# A nanobody on the N-terminal domain of an IS110-like transposase

Let's begin with the surface that our nanobody covered: one face of a target helix, the loop running out of it, and the end of another helix with its adjoining loop. The target was the transposase IS110-like N-terminal domain-containing protein from an unclassified Hymenobacter. Every structure and binding outcome you'll hear about was computed, and none was measured in the laboratory.

The target sequence: MRAASPLTPLKYVVGIDIAKDTFVACFGHIDTSQHLSFGKETTFANTLAGFTALLVWTAKQQVVAAPQWFVVEATGVYYEELAYFLADNAQALSVLLPNKVKHFA

The starting nanobody, a VHH of 112 residues: EVQLVESGGGLVQAGGSLRLSCVASGITISGHLTAWYRQPPGNERDWVATIYNGDTYYADSVKGRFTVSRDNAKNTLYLQMNSLEPEDTATYYCWDLKYNIWGQGTLVTVSS

Predicted starting complex, target first:
């Protein structure tokens, strides 16, 4: 019998570090103990094809029903196309300024 | 009001085929990322297949055996399952990313 996981998700969080031509994403969750944990990073093209790959990649990792929230650490305006894409797919997005160190969850 | 309802599950012999349907009501799923998952008895829910904008994606364990498709006019997602194995025994769920809704599931049992 498998022991209950202390990391049962309350919500999924997708952390994104975006640049001109690519972005790096990590998939994580906040559990019932309010702990945030992330897996390995994956790189995507900053294009429609890369945005599509991002969504498919996040879908693969959902093991329970839980809300999903994207967080982008933005440099300049490179996040804008991704933001429109996520909004068109009804995905929640927060944009962090480079000098902010608070963790949003 | 808004729901996804799976059907087509049942008991089948190894090597057999089943076609699952997921009918959406209260929403239109055309253009959405939609997917099939499965939960084997006593295990976590696993991703099976995704369809988005006409492109399809599959878990390695089902590639070549399963085909996901969608009929937008019928607002229905399909999973064609061929060459079934006992390891495919699970409750199968459909999911819509945009509304983050899941169906109630349909049980597939593959006997050896």
């Amino acid at each position: 019998m498998r022991a209950a996981s202390p990391l049962t998700p309350l919500k999924y969080v997708v952390g994104i570090d975006i640049a001109k031509d690519t972005f790096v994403a990590c998939f994580g969750h906040i559990d019932t103990s309010q702990h945030l944990s992330f897996g390995k990073e994956t790189t995507f093209a900053n294009t429609l094809a890369g945005f599509t790959a991002l969504l498919v990649w996040t879908a693969k990792q959902q093991v329970v029903a839980a809300p999903q929230w994207f967080v982008v650490e933005a440099t300049g305006v490179y996040y804008e196309e991704l933001a429109y894409f996520l909004a068109d797919n009804a995905q929640a997005l927060s944009v962090l300024l480079p000098n902010k160190v608070k963790h949003f969850a | 009001e808004v729901q996804l309802v799976e059907s087509g599950g049942g008991l089948v012999q190894a090597g057999g085929s089943l076609r699952l349907s997921c009918v959406a009501s209260g929403i239109t799923i055309s253009g959405h990322l939609t997917a099939w998952y499965r939960q084997p008895p006593g295990n976590e829910r696993d991703w099976v297949a995704t369809i988005y904008n006409g492109d399809t994606y599959y878990a390695d364990s089902v590639k070549g055996r399963f085909t996901v498709s969608r009929d937008n006019a019928k607002n229905t997602l399909y999973l064609q399952m061929n060459s079934l194995e006992p390891e495919d025994t699970a409750t199968y769920y459909c999911w819509d990313l945009k509304y983050n809704i899941w169906g109630q599931g349909t049980l597939v049992t593959v006997s050896s």

Numbering runs sequentially along each chain, without an antibody scheme. In the starting model, the nanobody's three CDR loops and several framework residues spread across a patch that included the target's Leu55, Val56, Ala59, Phe85 and Asn89. Each mutant was built on, and compared with, the best design up to that point, which I'll call the template.

## Y52H

Y52H was likely a large setback for predicted binding. The binder's Tyr52, in CDR2, had rested against the target's Thr52 and Phe85 and hydrogen-bonded to its Asn89. With histidine, the complex could not be modelled reliably. Perhaps the smaller, more polar ring covered that patch poorly.

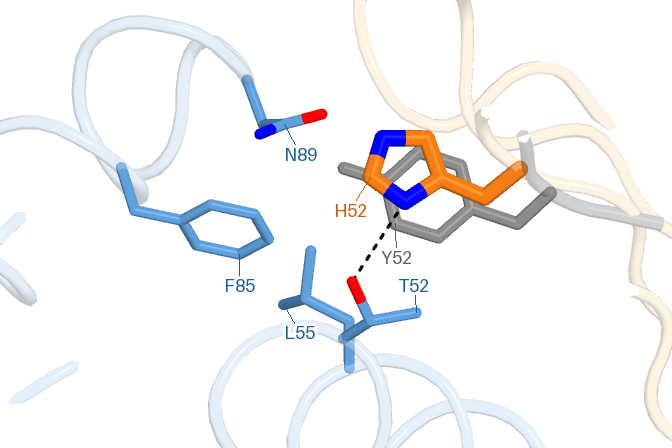
Y52H, with the old side chain in gray, the new one in orange, and the target's Thr52, Leu55, Phe85 and Asn89 in blue. Throughout, dashed lines are the polar contacts of just the one model drawn; the discussion ignores those that don't recur across predictions.

## Y52R

For the Y52R mutant, predicted affinity fell steeply relative to the template, and no trustworthy binding arrangement emerged. Arginine can donate hydrogen bonds, but a flexible, charged chain was presumably a poor substitute for tyrosine's ring beside the target's Phe85.

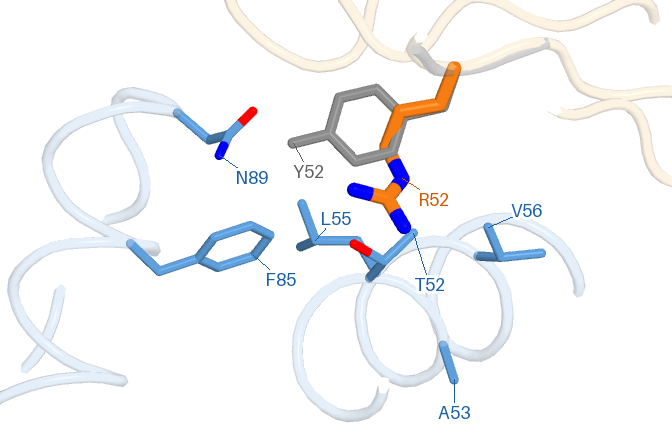
Y52R laid onto the template's pose, with the target's Thr52, Ala53, Leu55, Val56, Phe85 and Asn89.

## T50E

The computed outcome for T50E, set against the template, was a heavy loss. The binder's Thr50, also in CDR2, had only grazed the target's Val56, yet glutamate left the nanobody's placement uncertain. A carboxylate is costly to shield from water, and that nonpolar neighbor probably offered nothing in return.

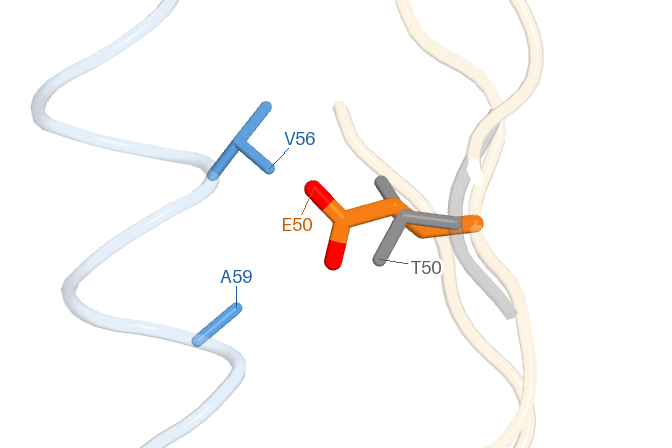
T50E beside the target's Val56 and Ala59.

## Y52N

Y52N probably impaired binding severely, according to the prediction, which gave no dependable complex. Asparagine kept a hydrogen-bonding group but lacked the reach and broad face that tyrosine had presented to the target's Thr52 and Phe85. Polarity alone seemed insufficient here.

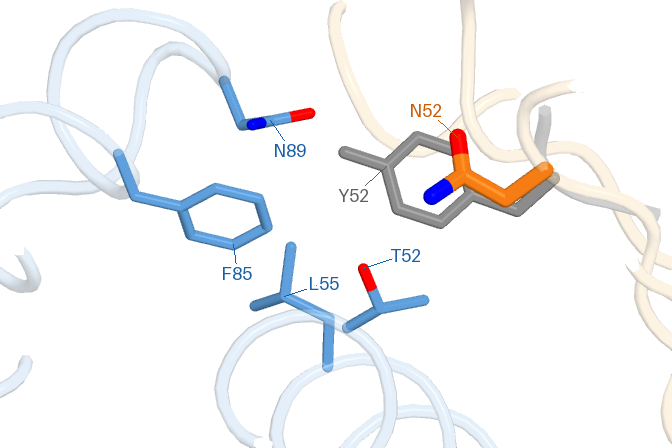
Y52N with the target's Thr52, Leu55, Phe85 and Asn89.

## L33Y

L33Y was likely a major setback in the modelling. The binder's Leu33, in CDR1, had nestled against the target's Leu55 and Val56, a natural pairing of aliphatic side chains. With tyrosine there was no convincing docked structure, so I can only suggest that a long, rigid ring did not fit where the branched leucine had.

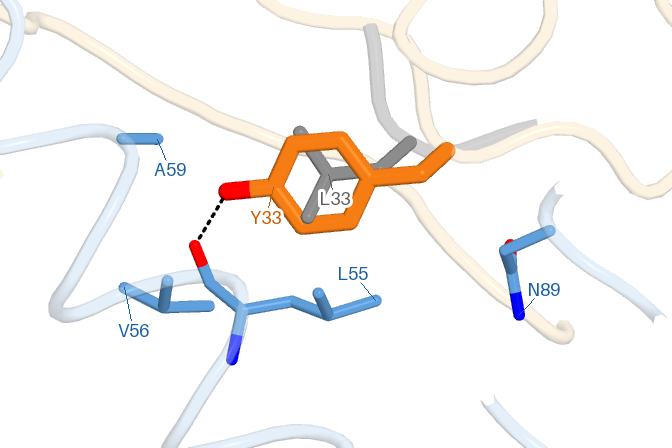
L33Y with the target's Leu55, Val56, Ala59 and Asn89.

## W95Q

For W95Q, expected affinity fell, though less drastically. The binder's Trp95, in CDR3, had lain across the target's Ala59 and Gln62, whereas glutamine only brushed Gln62. The binder's framework Tyr37 picked up packing against Ala59, but this apparently did not make up for the broad indole ring.

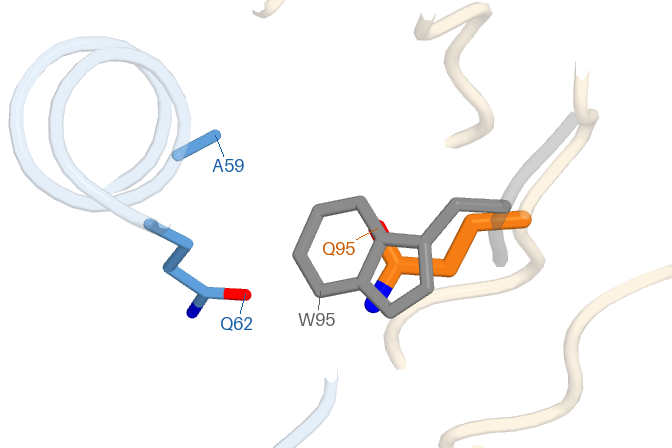
W95Q beside the target's Ala59 and Gln62.

## L33D + Y57R

The predicted outcome for L33D + Y57R was a large loss. The binder's Leu33 had covered the target's Leu55 and Val56, and its CDR2 residue Tyr57 had also leaned on Val56. Both became charged, and the model no longer settled on a binding position. Charge plausibly suited this greasy patch badly, but we can't divide the blame between the mutations.

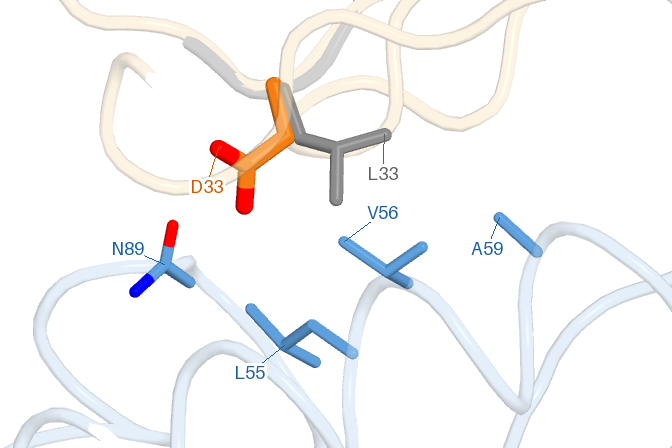
The L33D mutation laid onto the template's pose, with the target's Leu55, Val56, Ala59 and Asn89.

## L33D + T50E

L33D + T50E probably weakened binding greatly, again as a prediction. The binder's contacts with the target's Leu55 and Val56 gave way to an unreliable model, with acidic groups at both mutated positions. Because T50E had been very damaging alone, this told us little about the aspartate.

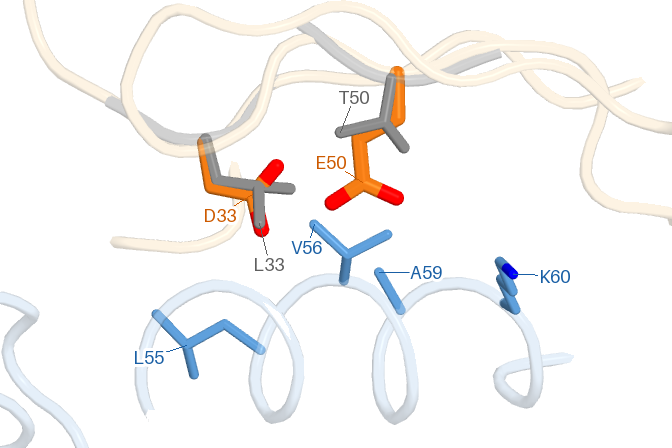
L33D + T50E laid onto the template's pose, with the target's Leu55, Val56, Ala59 and Lys60.

## N100H

N100H was likely a setback for computed binding. The binder's Asn100, in CDR3, had hydrogen-bonded to the backbone of the target's Ala66. Histidine lost that bond and merely skimmed the target's Ala65, Ala66, Gln68 and Gln91. Glancing contacts were apparently worth less than a well-placed amide.

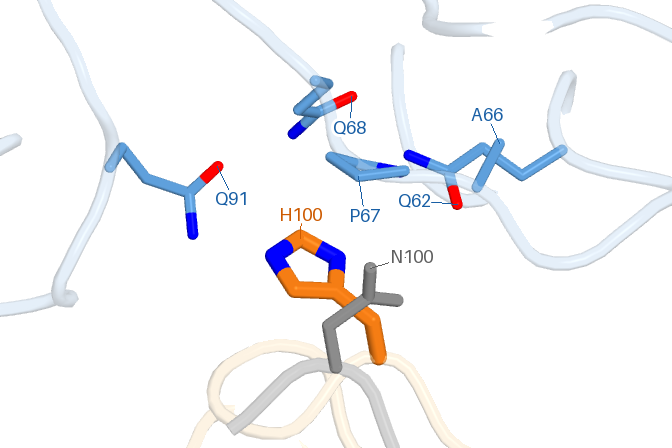
N100H with the target's Gln62, Ala66, Pro67, Gln68 and Gln91.

## Y52F + K98Q

For Y52F + K98Q, predicted affinity rose, and this mutant became the template. Without a hydroxyl, the binder's Phe52 lost the hydrogen bond to the target's Asn89, but it kept Thr52 and Phe85 and also met Leu55 and Val56. In CDR3, Lys98 had bonded to the backbone of the target's Asp88. Gln98 bonded to Asn89 instead, while still lying against Asn89 and Ala90. The binder's Leu33 also reached the target's Ala59.

Notice that the target's Asn89 had changed partners. That may have let a fully nonpolar ring settle against the helix at little cost, although neither mutation was tested alone.

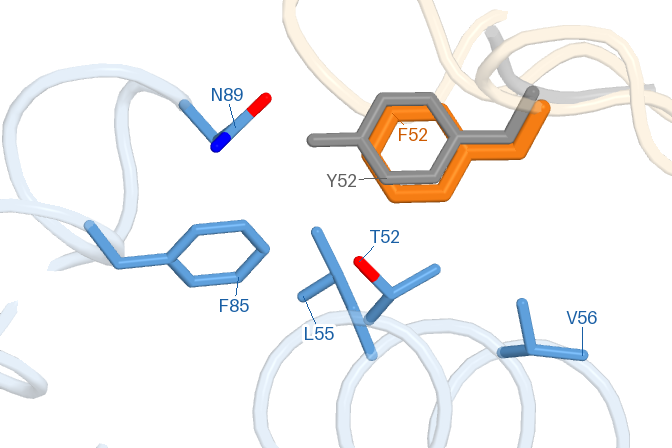
The Y52F mutation with the target's Thr52, Leu55, Val56, Phe85 and Asn89.

## N53G

The modelled outcome for N53G, compared with the new template, was a wash. The binder's Asn53, in CDR2, had made only slight contact with the target's Thr52, and glycine made no consistent contact at all. The side chain seemed to contribute little, and the template kept its asparagine.

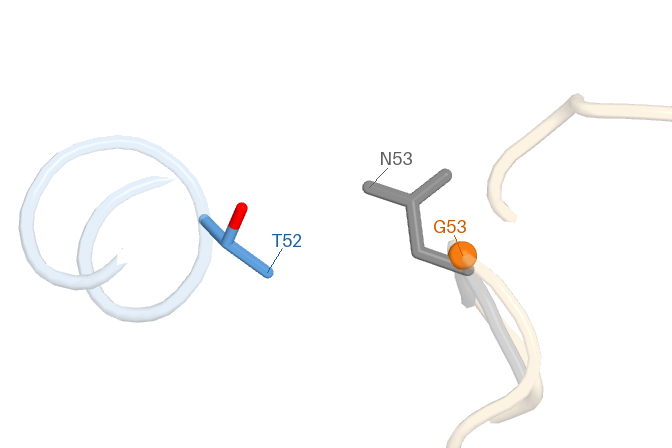
N53G beside the target's Thr52.

## F52Y + L97E

F52Y + L97E probably impaired binding badly, judging by the computation, which could not place the nanobody with confidence. The first mutation restored a hydroxyl to the ring facing the target's Thr52, Leu55, Val56 and Phe85. The second put a charge in CDR3, where Leu97 had met the target's Leu55 and Gln91. Tyrosine had been tolerated in the starting design, so I suspect the glutamate, but this pair could not establish that.

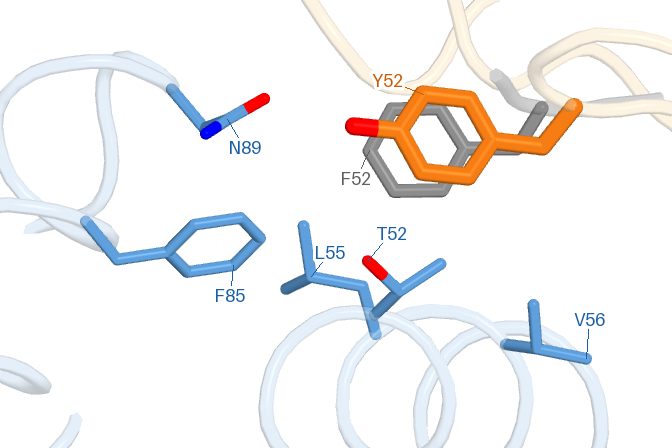
The F52Y mutation with the target's Thr52, Leu55, Val56, Phe85 and Asn89.

## L33W + Q98S

L33W + Q98S was likely a severe setback for predicted binding, and it yielded no credible complex. Tryptophan may have crowded the space that the binder's Leu33 filled against the target's Leu55, Val56 and Ala59. Serine may have been too short to replace glutamine's hydrogen bond to the target's Asn89. Either or both could have mattered.

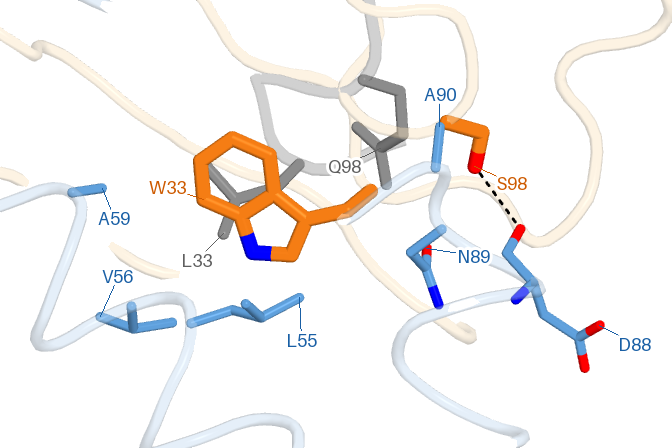
L33W + Q98S with the target's Leu55, Val56, Ala59, Asp88, Asn89 and Ala90.

## F52I

For F52I, computed affinity fell relative to the template. The binder's Phe52 had spanned the target's Thr52, Leu55, Val56 and Phe85, but isoleucine held on to Thr52 alone. Being hydrophobic was evidently not enough, and the site seemed to need the reach of a six-membered ring.

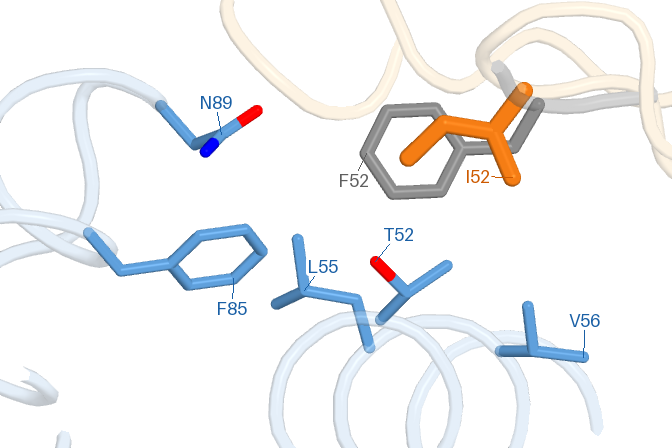
F52I with the target's Thr52, Leu55, Val56, Phe85 and Asn89.

## L97F

The predicted outcome for L97F was a loss. The binder's Phe97 kept leucine's contacts with the target's Leu55 and Gln91 and added Ala59 and Gln68, so the contacts alone don't explain the result. Possibly the rigid ring fitted awkwardly among the polar glutamines.

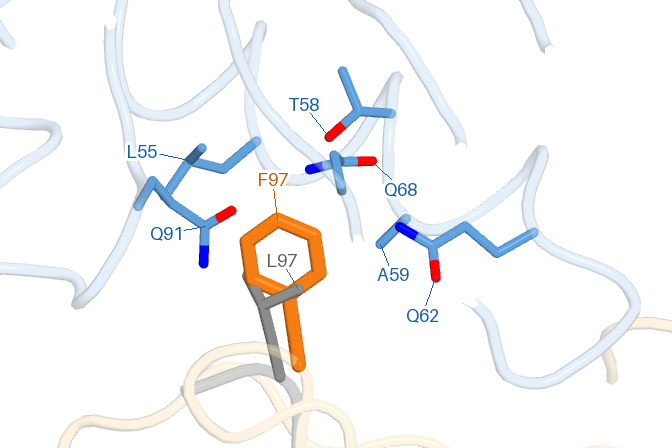
L97F with the target's Leu55, Thr58, Ala59, Gln62, Gln68 and Gln91.

## L97M

L97M probably improved binding, by the model's reckoning, and it was carried into the template. The binder's Met97 retained the target's Leu55 and Gln91 and reached Ala59, while its Tyr37 came to rest against the target's Gln62. Phenylalanine had reached Ala59 too, so that contact could not be the whole story. I would infer that slender, flexible methionine filled the space with less strain.

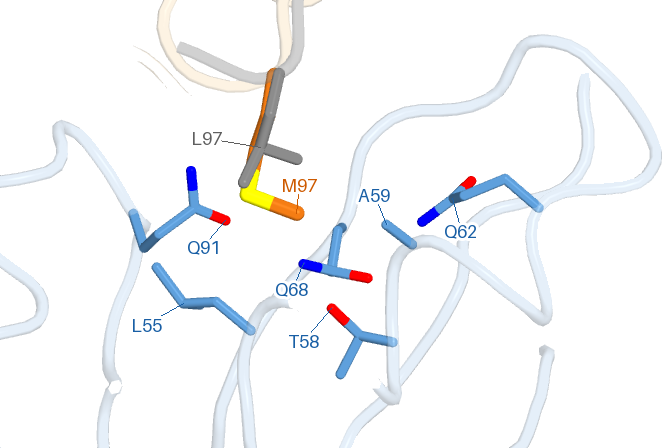
L97M with the target's Leu55, Thr58, Ala59, Gln62, Gln68 and Gln91.

## F52Q + Y57W

F52Q + Y57W was likely a large setback in the predictions, leaving the binding geometry unresolved. In this template, the binder's Phe52 had lain against the target's Thr52, Leu55 and Phe85, and its Tyr57 against Val56. Losing the ring to a polar amide echoed Y52N, but the bulkier tryptophan may also have contributed.

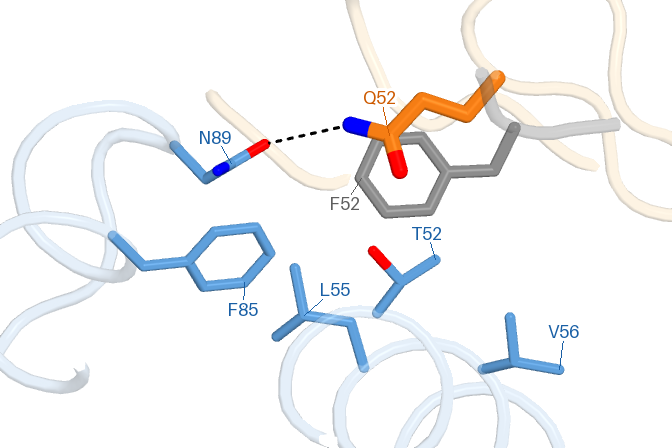
The F52Q mutation with the target's Thr52, Leu55, Val56, Phe85 and Asn89.

## L33V + Y57M

For L33V + Y57M, expected affinity dropped sharply, and no reliable pose was found. Both replacements were hydrophobic. Still, valine was shorter than the leucine that had covered the target's Leu55, Val56 and Ala59, and methionine lacked the flat face that tyrosine had offered Val56. Shape probably mattered, though we can't say at which position.

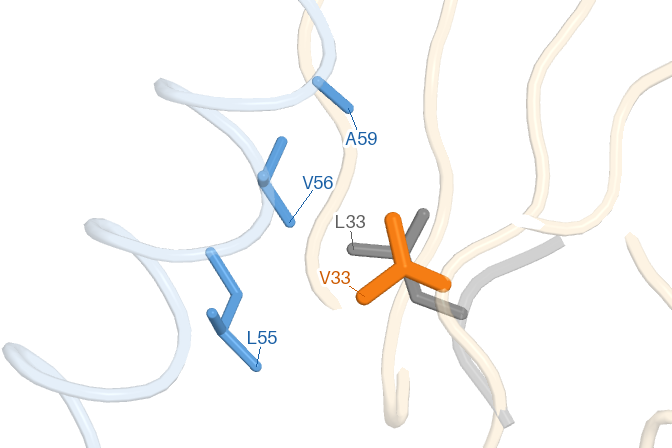
The L33V mutation with the target's Leu55, Val56 and Ala59.

## T50I

The computed outcome for T50I, measured against the template's prediction, was a gain, and the mutation was kept. By now the binder's Thr50 was just grazing the target's Ala59. Isoleucine lightly touched Val56, Ala59 and Lys60. Such faint contacts explain the gain only partly, but recall the glutamate at this position: together, the two results suggested a preference for a nonpolar side chain.

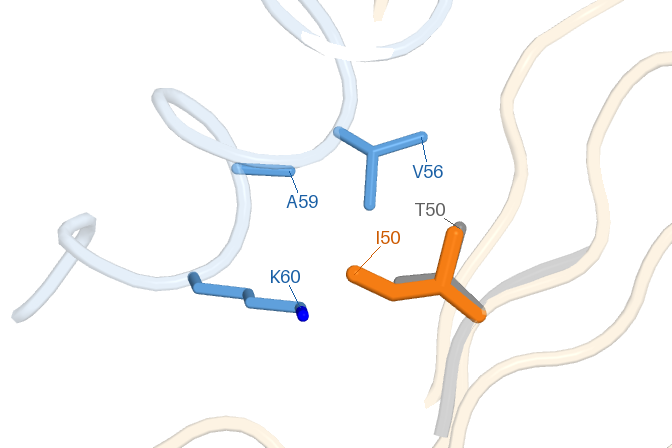
T50I with the target's Val56, Ala59 and Lys60.

## The resulting design

The best design overall carried T50I + Y52F + L97M + K98Q. It was predicted to bind far better than the starting nanobody, with a confidently modelled interface.

Its sequence: EVQLVESGGGLVQAGGSLRLSCVASGITISGHLTAWYRQPPGNERDWVAIIFNGDTYYADSVKGRFTVSRDNAKNTLYLQMNSLEPEDTATYYCWDMQYNIWGQGTLVTVSS

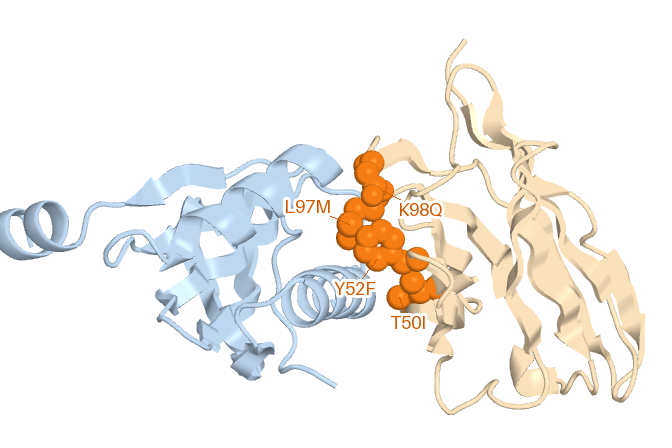
The whole final complex, with the target in pale blue, the binder in pale orange, and the side chains that differ from the start as orange spheres.

## What this target wanted

The predictions favored close-fitting, nonpolar cover for the target's Leu55, Val56 and Ala59. On the binder, that meant leucine at 33, isoleucine at 50, flexible methionine at 97 and broad tryptophan at 95. Position 52 did best with a six-membered aromatic ring reaching the target's Phe85. Phenylalanine there was favored together with glutamine at 98, which supplied a hydrogen bond to the target's Asn89.

Around that core, the binder's Tyr57 lay on the target's Val56, though it was never mutated alone. The framework contributed as well, with Tyr37 bonding to the backbone of the target's Ala59, Trp47 against Lys60 and Trp102 against Ala65, but none of these was varied. Asparagine was preferred to histidine at binder position 100, while the side chain at 53 seemed dispensable.

Finally, the predictions argued against charge facing the hydrophobic helix, against polar or aliphatic replacements for the ring at binder position 52, and against bulky aromatics at 33 and 97. What they favored was a nonpolar side chain of the right shape at each central position, with hydrogen bonds around the rim.